Engineer: The binder covers a helix, the edge of a strand and the nearby loops on an archaeal ubiquitin-like domain-containing protein. The target sequence is MTEFNIVIIQTTSGKEITMAVEPEFTIQSVLEVLMENLQLKDRFILSTEDNKILEPTLTIQDAGLTEGAKLLLIPDPTGGSA

The starting nanobody, numbered sequentially rather than by an antibody scheme, is QVQLQESGGGLVQAGGSLRLSCAASGIDFSYAILAWYRQTPGKQRERIAIITPRGFTSYVDSVKGRFTISRDDAKNTMYLQMNSLIPEDTAVYYCNLMSFPDLTLEKFWGRGTQVTVSS

Structure prediction before any mutation:
């Protein structure tokens, strides 16, 4: 239950953002925190640097993410709302 | 001076139900990740349920289908509906609020409420 930092690369700007997480956080939790802090209104997804899409229900631990992991914050290409 | 206060704990027979509440003051729930933890003597506190600001929930396997976390942001209150209780659910239950000022993690805890499930 020890918090650690990960690095979020916002693909729309190239900006690197450091965020605190815990192993039990879901990917959905991380997305909602990012959307609030960056004031994002569109849908986004997270992927690894090698473009593996992370399912929202996975935890940080399930995804194998550790201190300093880099994730890509990508606009969701579906374009649809609902 | 954030304060979280749990209520609704007590003694209940196996198979019974309880509803826990957590009311907050000094902070707005609306943007927080909320969770329930529980702790038995001699063990580390474990997160059993989490709910995001947009209402997505996650549970540990031992409580799935029996417990339901919910939030009422207008009342600044979180709930845990506990059904089909078993003696293994006996623990102190803690309300947890997680906020992310500038993407740093800030945690707040309630004092805990005892739940005891008799066989």
């Amino acid at each position: 239950m020890t918090e650690f930092n990960i690095v979020i690369i916002q693909t729309t700007s190239g900006k690197e953002i450091t965020m605190a997480v815990e192993p039990e956080f879901t990917i959905q939790s991380v997305l909602e925190v990012l959307m609030e802090n960056l004031q994002l209104k569109d849908r986004f997804i997270l992927s690894t640097e090698d473009n593996k899409i992370l399912e929202p229900t996975l935890t940080i631990q399930d995804a194998g993410l550790t201190e300093g992991a880099k994730l890509l914050l990508i606009p969701d290409p579906t374009g649809g709302s609902a | 001076q954030v304060q979280l206060q749990e209520s609704g704990g007590g003694l209940v027979q196996a198979g019974g139900s309880l509803r826990l509440s957590c009311a907050a003051s000094g902070i707005d729930f609306s943007y927080a990740i909320l969770a329930w933890y529980r702790q038995t003597p001699g063990k580390q506190r474990e997160r059993i349920a989490i709910i995001t600001p947009r209402g997505f929930t996650s549970y540990v396997d031992s409580v799935k289908g029996r417990f339901t976390i919910s939030r009422d942001d207008a009342k600044n209150t979180m709930y845990l509906q506990m059904n089909s209780l078993i003696p293994e659910d006996t623990a102190v239950y803690y309300c947890n609020l997680m906020s992310f000022p500038d993407l740093t993690l800030e945690k707040f805890w309630g004092r805990g409420t005892q739940v005891t499930v008799s066989s």

Analyst: That surface mixes hydrophobic side chains with glutamates. CDR1 and CDR2 face the helix, while CDR3 reaches across to the strand. Every structure and binding outcome here is computed, not measured.

Engineer: Binder L105, in CDR3, lies against target E3, E22 and F25. What does L105D do?

Analyst: The modelled interaction gets much weaker, and no reliable pose emerges. Aspartate probably suffers twice, giving up hydrophobic contact with F25 and bringing negative charge between two glutamates.

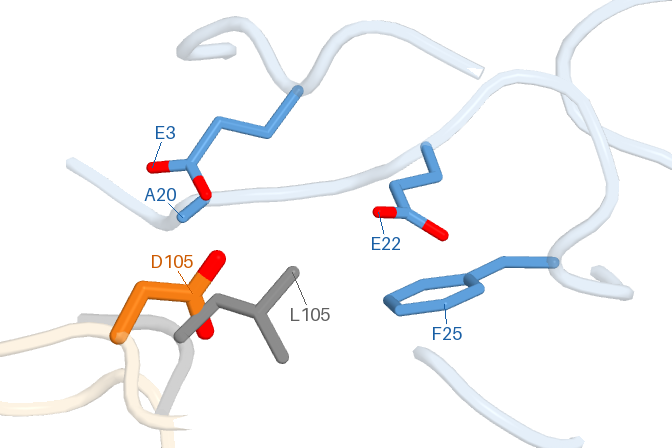
L105D laid onto the earlier pose near target E3, A20, E22 and F25, with the old side chain gray, the new one orange and target residues blue. Throughout, dashed lines are the polar contacts of just the one model drawn; the description keeps to bonds found in a majority of the models.

Engineer: S58 in CDR2 only grazes target T26. What about S58Q?

Analyst: The predicted interaction stays about the same, so serine remains. Glutamine hydrogen-bonds to the backbone of target T57, while binder R54 loses contact with target M35. The gain and loss may cancel.

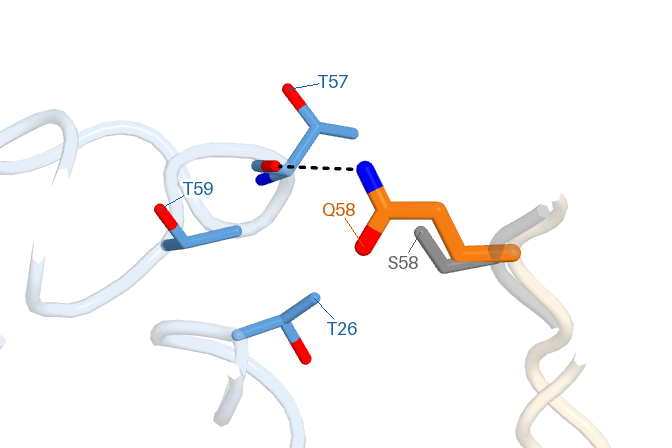
S58Q with target T26, T57 and T59.

Engineer: In the same loop, R54 rests on target E32 and M35, with a backbone hydrogen bond to E32, and F56 rests on target Q28. How does R54I with F56L fare?

Analyst: Far weaker in the model, with the binder's placement uncertain. Losing a positive charge beside an acidic helix could matter, but the two mutations cannot be separated.

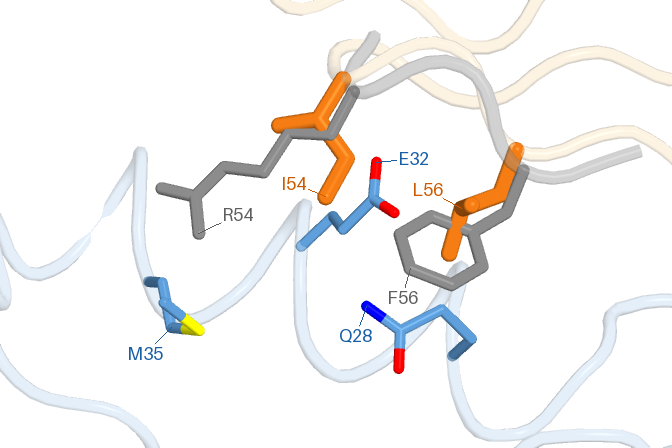
R54I and F56L with target Q28, E32 and M35.

Engineer: T52, also in CDR2, touches target S29 and E32 and hydrogen-bonds to E32. And T52V?

Analyst: It greatly weakens the modelled interaction and leaves no dependable pose. Valine keeps threonine's bulk but replaces its hydroxyl with a methyl, which may be hard to accommodate so close to a carboxylate.

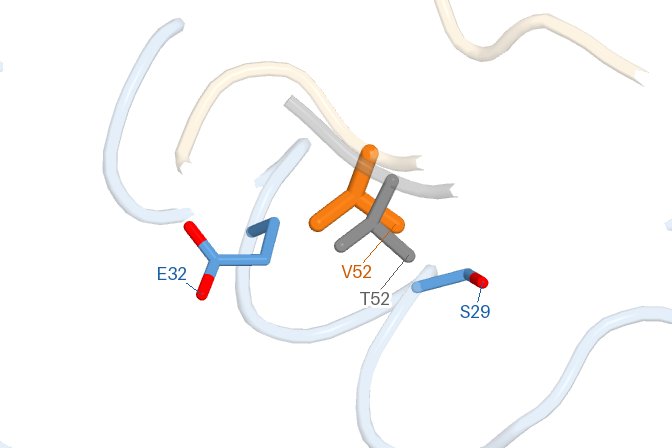
T52V with target S29 and E32.

Engineer: F100 in CDR3 sits on target M19, F25 and V33. What happens with F100I?

Analyst: The predicted interaction becomes much weaker, without a trustworthy pose. Isoleucine is hydrophobic too, but probably cannot span those three residues as a flat ring does.

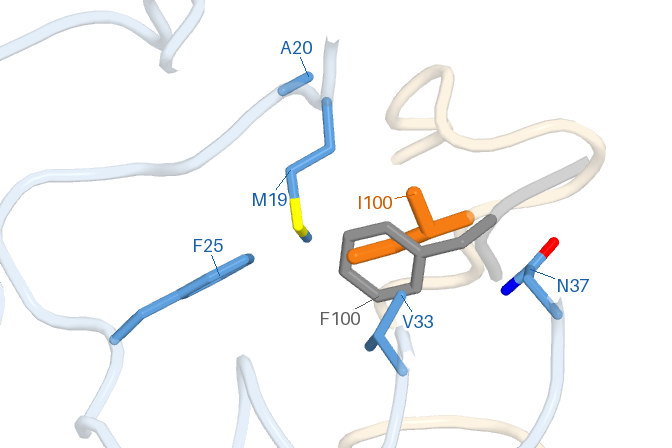
F100I with target M19, A20, F25, V33 and N37.

Engineer: Suppose F100I comes with Y31T, in CDR1, where tyrosine leans on target E36.

Analyst: Against the starting design, the modelled interaction is far weaker and the pose unresolved. F100I does that alone, so this says little about threonine.

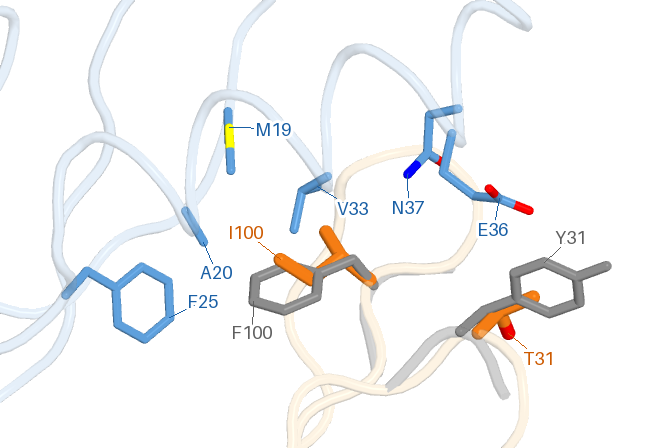
F100I and Y31T with target M19, F25, V33 and E36.

Engineer: What does R54G do, removing the side chain that lies along target E32 and M35?

Analyst: The computed interaction weakens. The backbone hydrogen bond to E32 survives, but the packing disappears, and binder I33 loses target S29. Arginine's side chain seems to help seat the binder on the helix.

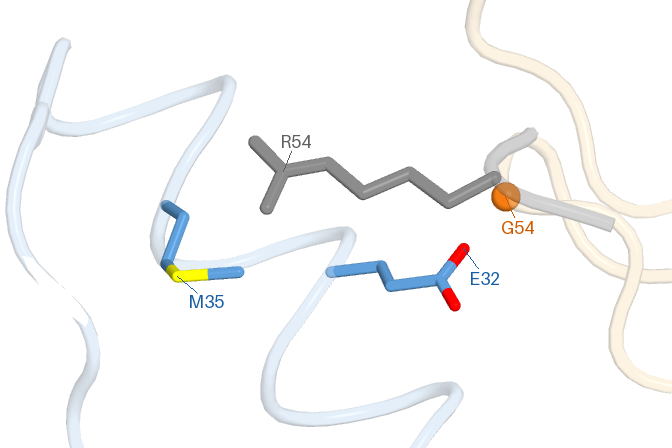
R54G with target E32 and M35.

Engineer: The next mutant combines Y31K and F56H, replacing the rings against target E36 and Q28.

Analyst: The modelled interaction gets stronger, making this the current lead. H56 still packs against Q28 and adds hydrogen bonds to Q28 and E32. K31 only brushes E36, but binder R54 gains a salt bridge to it. Polar and positive groups plausibly suit this acidic helix, though neither mutation can take sole credit.

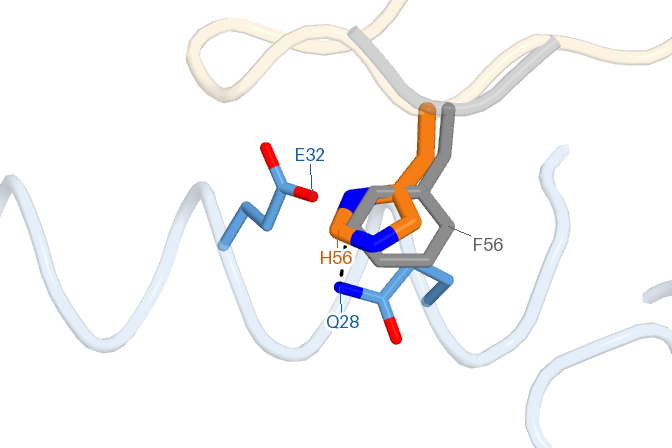
F56H with target Q28 and E32.

Engineer: On that lead, what about F100N, at the ring covering target M19, F25 and V33?

Analyst: The pose shifts, and the predicted interaction is much weaker. Asparagine reaches only V33. Binder I33 loses target V33, binder P53 loses target E32, and the R54 salt bridge breaks. The ring apparently positions the other loops too.

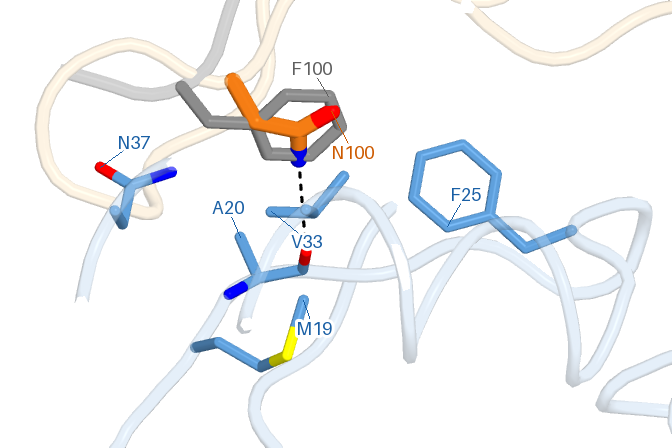
F100N with target M19, A20, F25, V33 and N37.

Engineer: L103 in CDR3 contacts target M19, L34 and N37, and pairs backbone to backbone with target A20. How does L103F do?

Analyst: It strengthens the modelled interaction and joins the current lead. Phenylalanine keeps those contacts and the backbone hydrogen bond, and also reaches target I17, V33 and L38. The larger ring likely fills more of the hydrophobic groove between strand and helix.

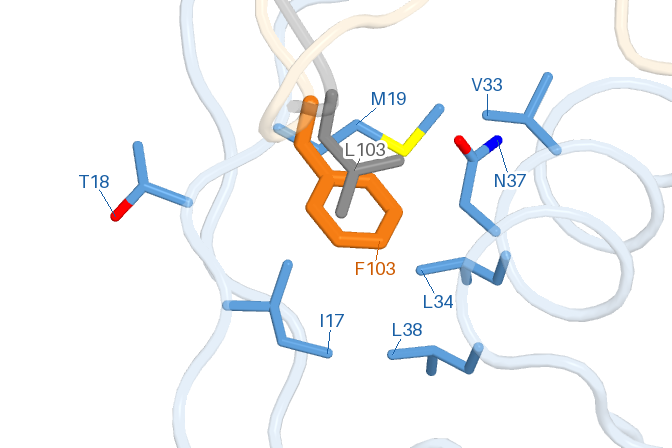
L103F with target I17, M19, V33, L34, N37 and L38.

Engineer: R54 now has its salt bridge to target E36 alongside its contacts with E32 and M35. And R54D?

Analyst: A large weakening is predicted. Aspartate retains the backbone bond and packing at E32, but loses M35 and the salt bridge, and puts its negative charge near E32. Repulsion probably compounds the lost contacts.

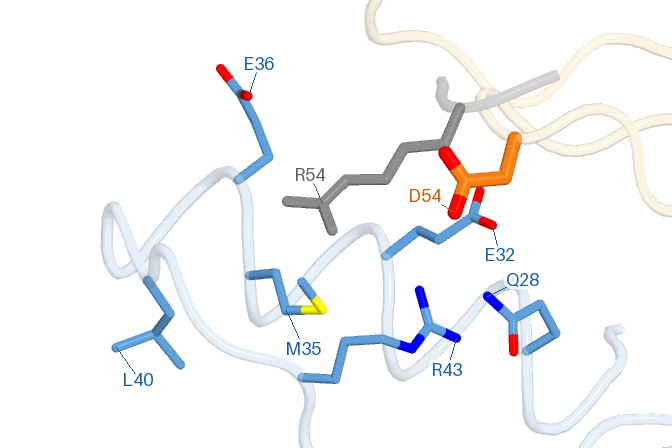
R54D with target E32, M35, E36 and L40.

Engineer: Take T52M with F100K. Threonine touches target S29 and bonds to E32, while phenylalanine covers target M19, F25 and V33.

Analyst: The modelled interaction ends up far weaker, with no convincing pose. A charge on that hydrophobic patch could be enough, and methionine may crowd the helix, but their shares are unknown.

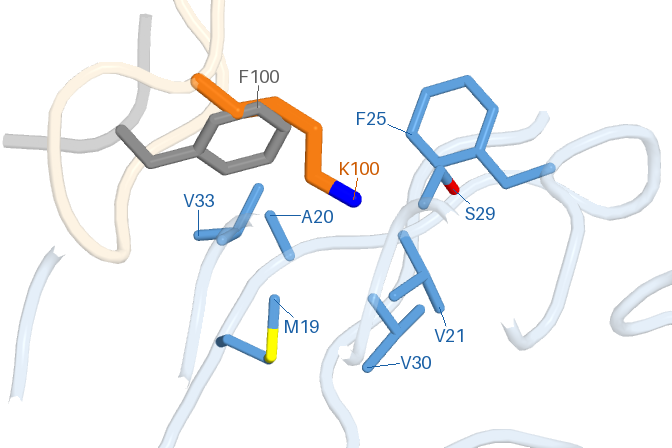
F100K with target M19, F25 and V33.

Engineer: What about L105H, where leucine meets target E3, E22 and F25?

Analyst: Much weaker, by prediction. Yet histidine hydrogen-bonds to E3 and packs against target A20, E22 and F25, so the contacts do not explain the drop. Leucine's nonpolar shape may simply fit better.

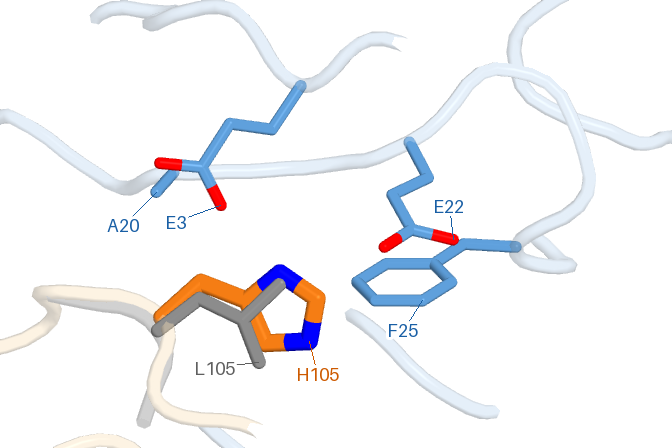
L105H with target E3, A20, E22 and F25.

Engineer: H56 packs against target Q28 and hydrogen-bonds to target E32. What does H56Y change?

Analyst: The computed interaction gets weaker. Tyrosine keeps Q28 but loses the bond to E32, suggesting that histidine's compact ring places a donor where the larger ring cannot.

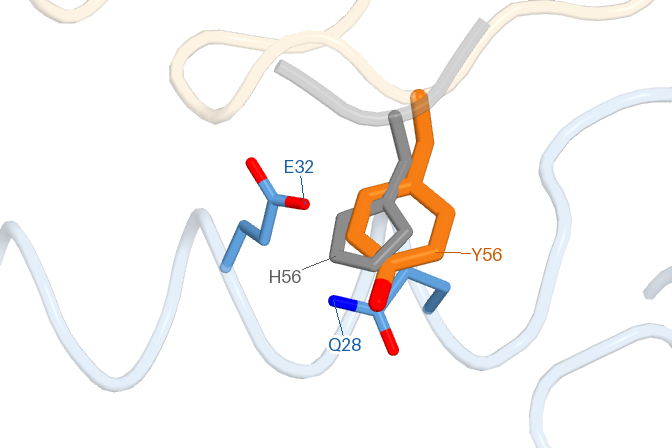
H56Y with target Q28 and E32.

Engineer: How does F100G with L105V fare? Both original residues touch target F25, with F100 also on target M19 and V33, and L105 on target E3 and E22.

Analyst: The modelled interaction weakens sharply, and the pose is in doubt. Shrinking both probably uncovers much of the hydrophobic patch, though valine's own effect is not isolated.

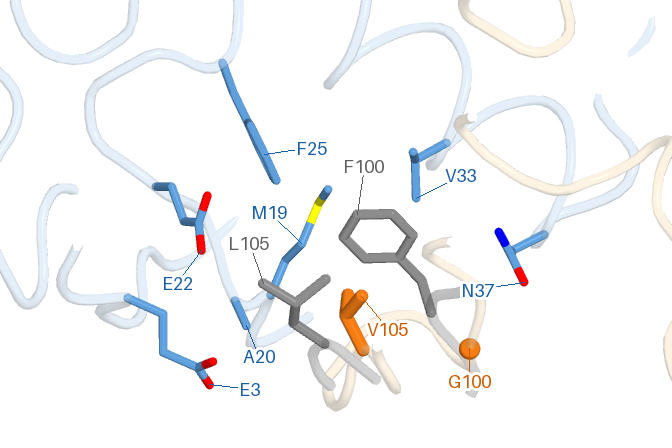
F100G and L105V laid onto the earlier pose near target E3, M19, E22, F25 and V33.

Engineer: D102 in CDR3 makes only slight contact with target T18. And D102N?

Analyst: The predicted interaction is essentially unchanged, and the current lead keeps aspartate. Asparagine finds no consistent partner on the target, so the charge here seems to matter little.

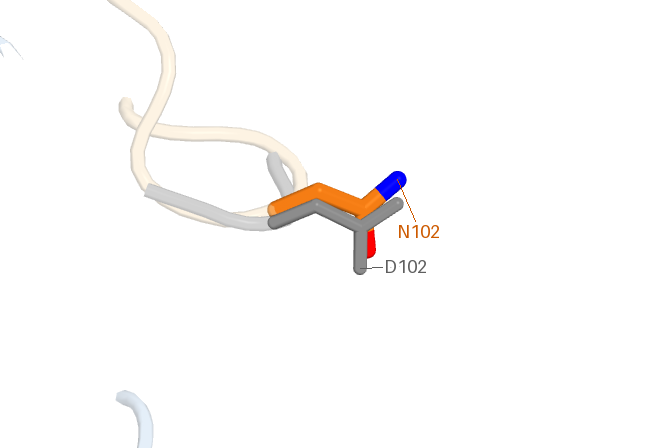
D102N, with no target residue close enough to be drawn.

Engineer: What does T52G do, removing the side chain that touches target S29 and hydrogen-bonds to E32?

Analyst: The modelled interaction grows stronger, and this mutant becomes the current lead. Glycine hardly touches E32, but other binder residues gain: I33 reaches target F25, P53 reaches target V33, and R54 hydrogen-bonds to the backbone of target M35. Removing bulk probably lets the loop settle closer. That makes threonine's hydrogen bond dispensable, and suggests valine's trouble is nonpolar bulk in a tight spot.

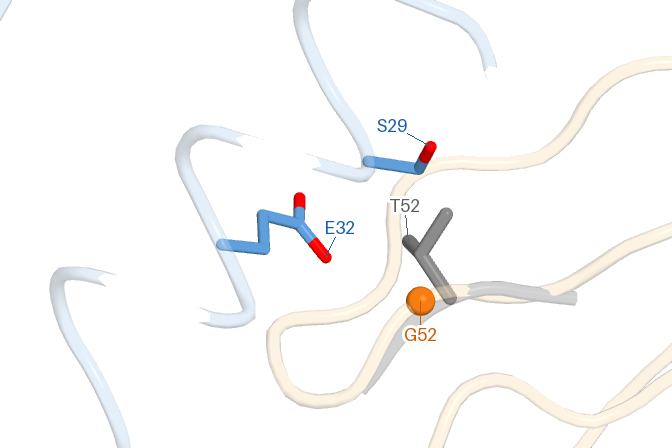
T52G with target S29 and E32.

Engineer: Now K31I with R54K. K31 lies against target E36 and N37. R54 contacts target E32 and M35, bridges to E36 and bonds to the backbones of M35 and L40.

Analyst: Together they weaken the predicted interaction. I31 keeps only E36. K54 preserves the packing, the E32 bond and the salt bridge, but loses the bonds to M35 and L40, while binder H56 stops packing against E32. Arginine's extra donors may matter, although K31I could contribute.

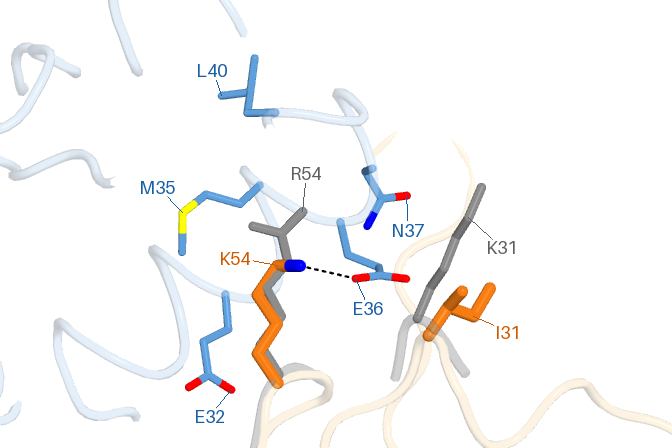
R54K and K31I with target E32, M35, E36, N37 and L40.

Engineer: And G52R with H56Y? G52 just skims target E32. H56 now contacts target Q28, S29 and E32, bonding to T26 and, through backbone, to E32.

Analyst: The modelled interaction is far weaker. R52 gains a salt bridge to E32 and packs against Q28, S29 and E32, while Y56 keeps only Q28. Binder F103 picks up target V33, but binder K31, I33 and P53 lose target E36, F25 and E32, respectively. Arginine may wedge the loop away, though H56Y is unfavorable by itself on an earlier lead.

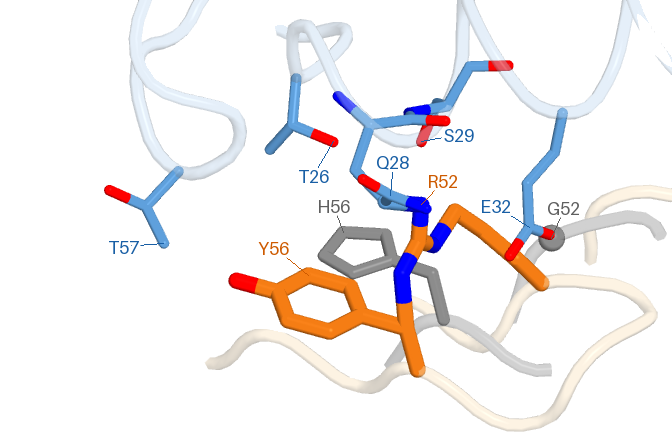
G52R and H56Y with target T26, Q28, S29 and E32.

Engineer: Which design comes out best overall?

Analyst: The one carrying Y31K, T52G, F56H and L103F. Its modelled interaction is much stronger than the starting design's, and its predicted interface is confident. The sequence is QVQLQESGGGLVQAGGSLRLSCAASGIDFSKAILAWYRQTPGKQRERIAIIGPRGHTSYVDSVKGRFTISRDDAKNTMYLQMNSLIPEDTAVYYCNLMSFPDFTLEKFWGRGTQVTVSS

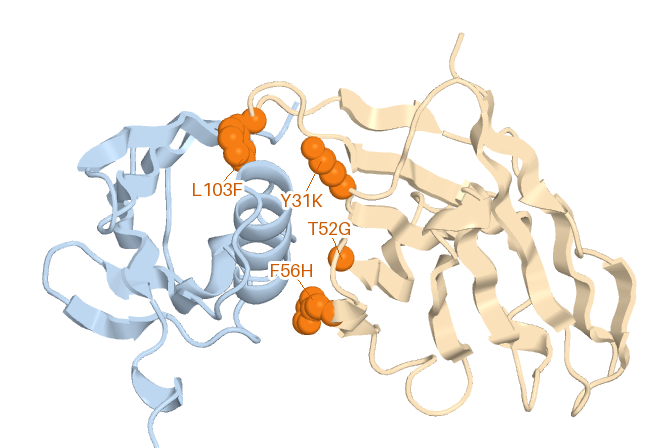
The final complex, with the target pale blue, the binder pale orange and side chains that differ from the start as orange spheres.

Engineer: So what does this target want from a binder?

Analyst: The predictions favor a hydrophobic CDR3: phenylalanine at 100 over target M19, F25 and V33, another at 103 between strand and helix, and leucine at 105 beside target F25. Binder I33 and M98 also cover F25, while binder R47 and K107 form salt bridges with target E22, though none of those four is varied.

Along the acidic helix, they favor arginine at binder position 54, histidine at 56 and glycine at 52 to leave room. Lysine at 31 fits, but is never assessed alone. Positions 58 and 102 tolerate the mutations tried. The predictions argue against acids at 54 or 105, histidine at 105, bulk at 52, tyrosine at 56 and giving up the ring at 100.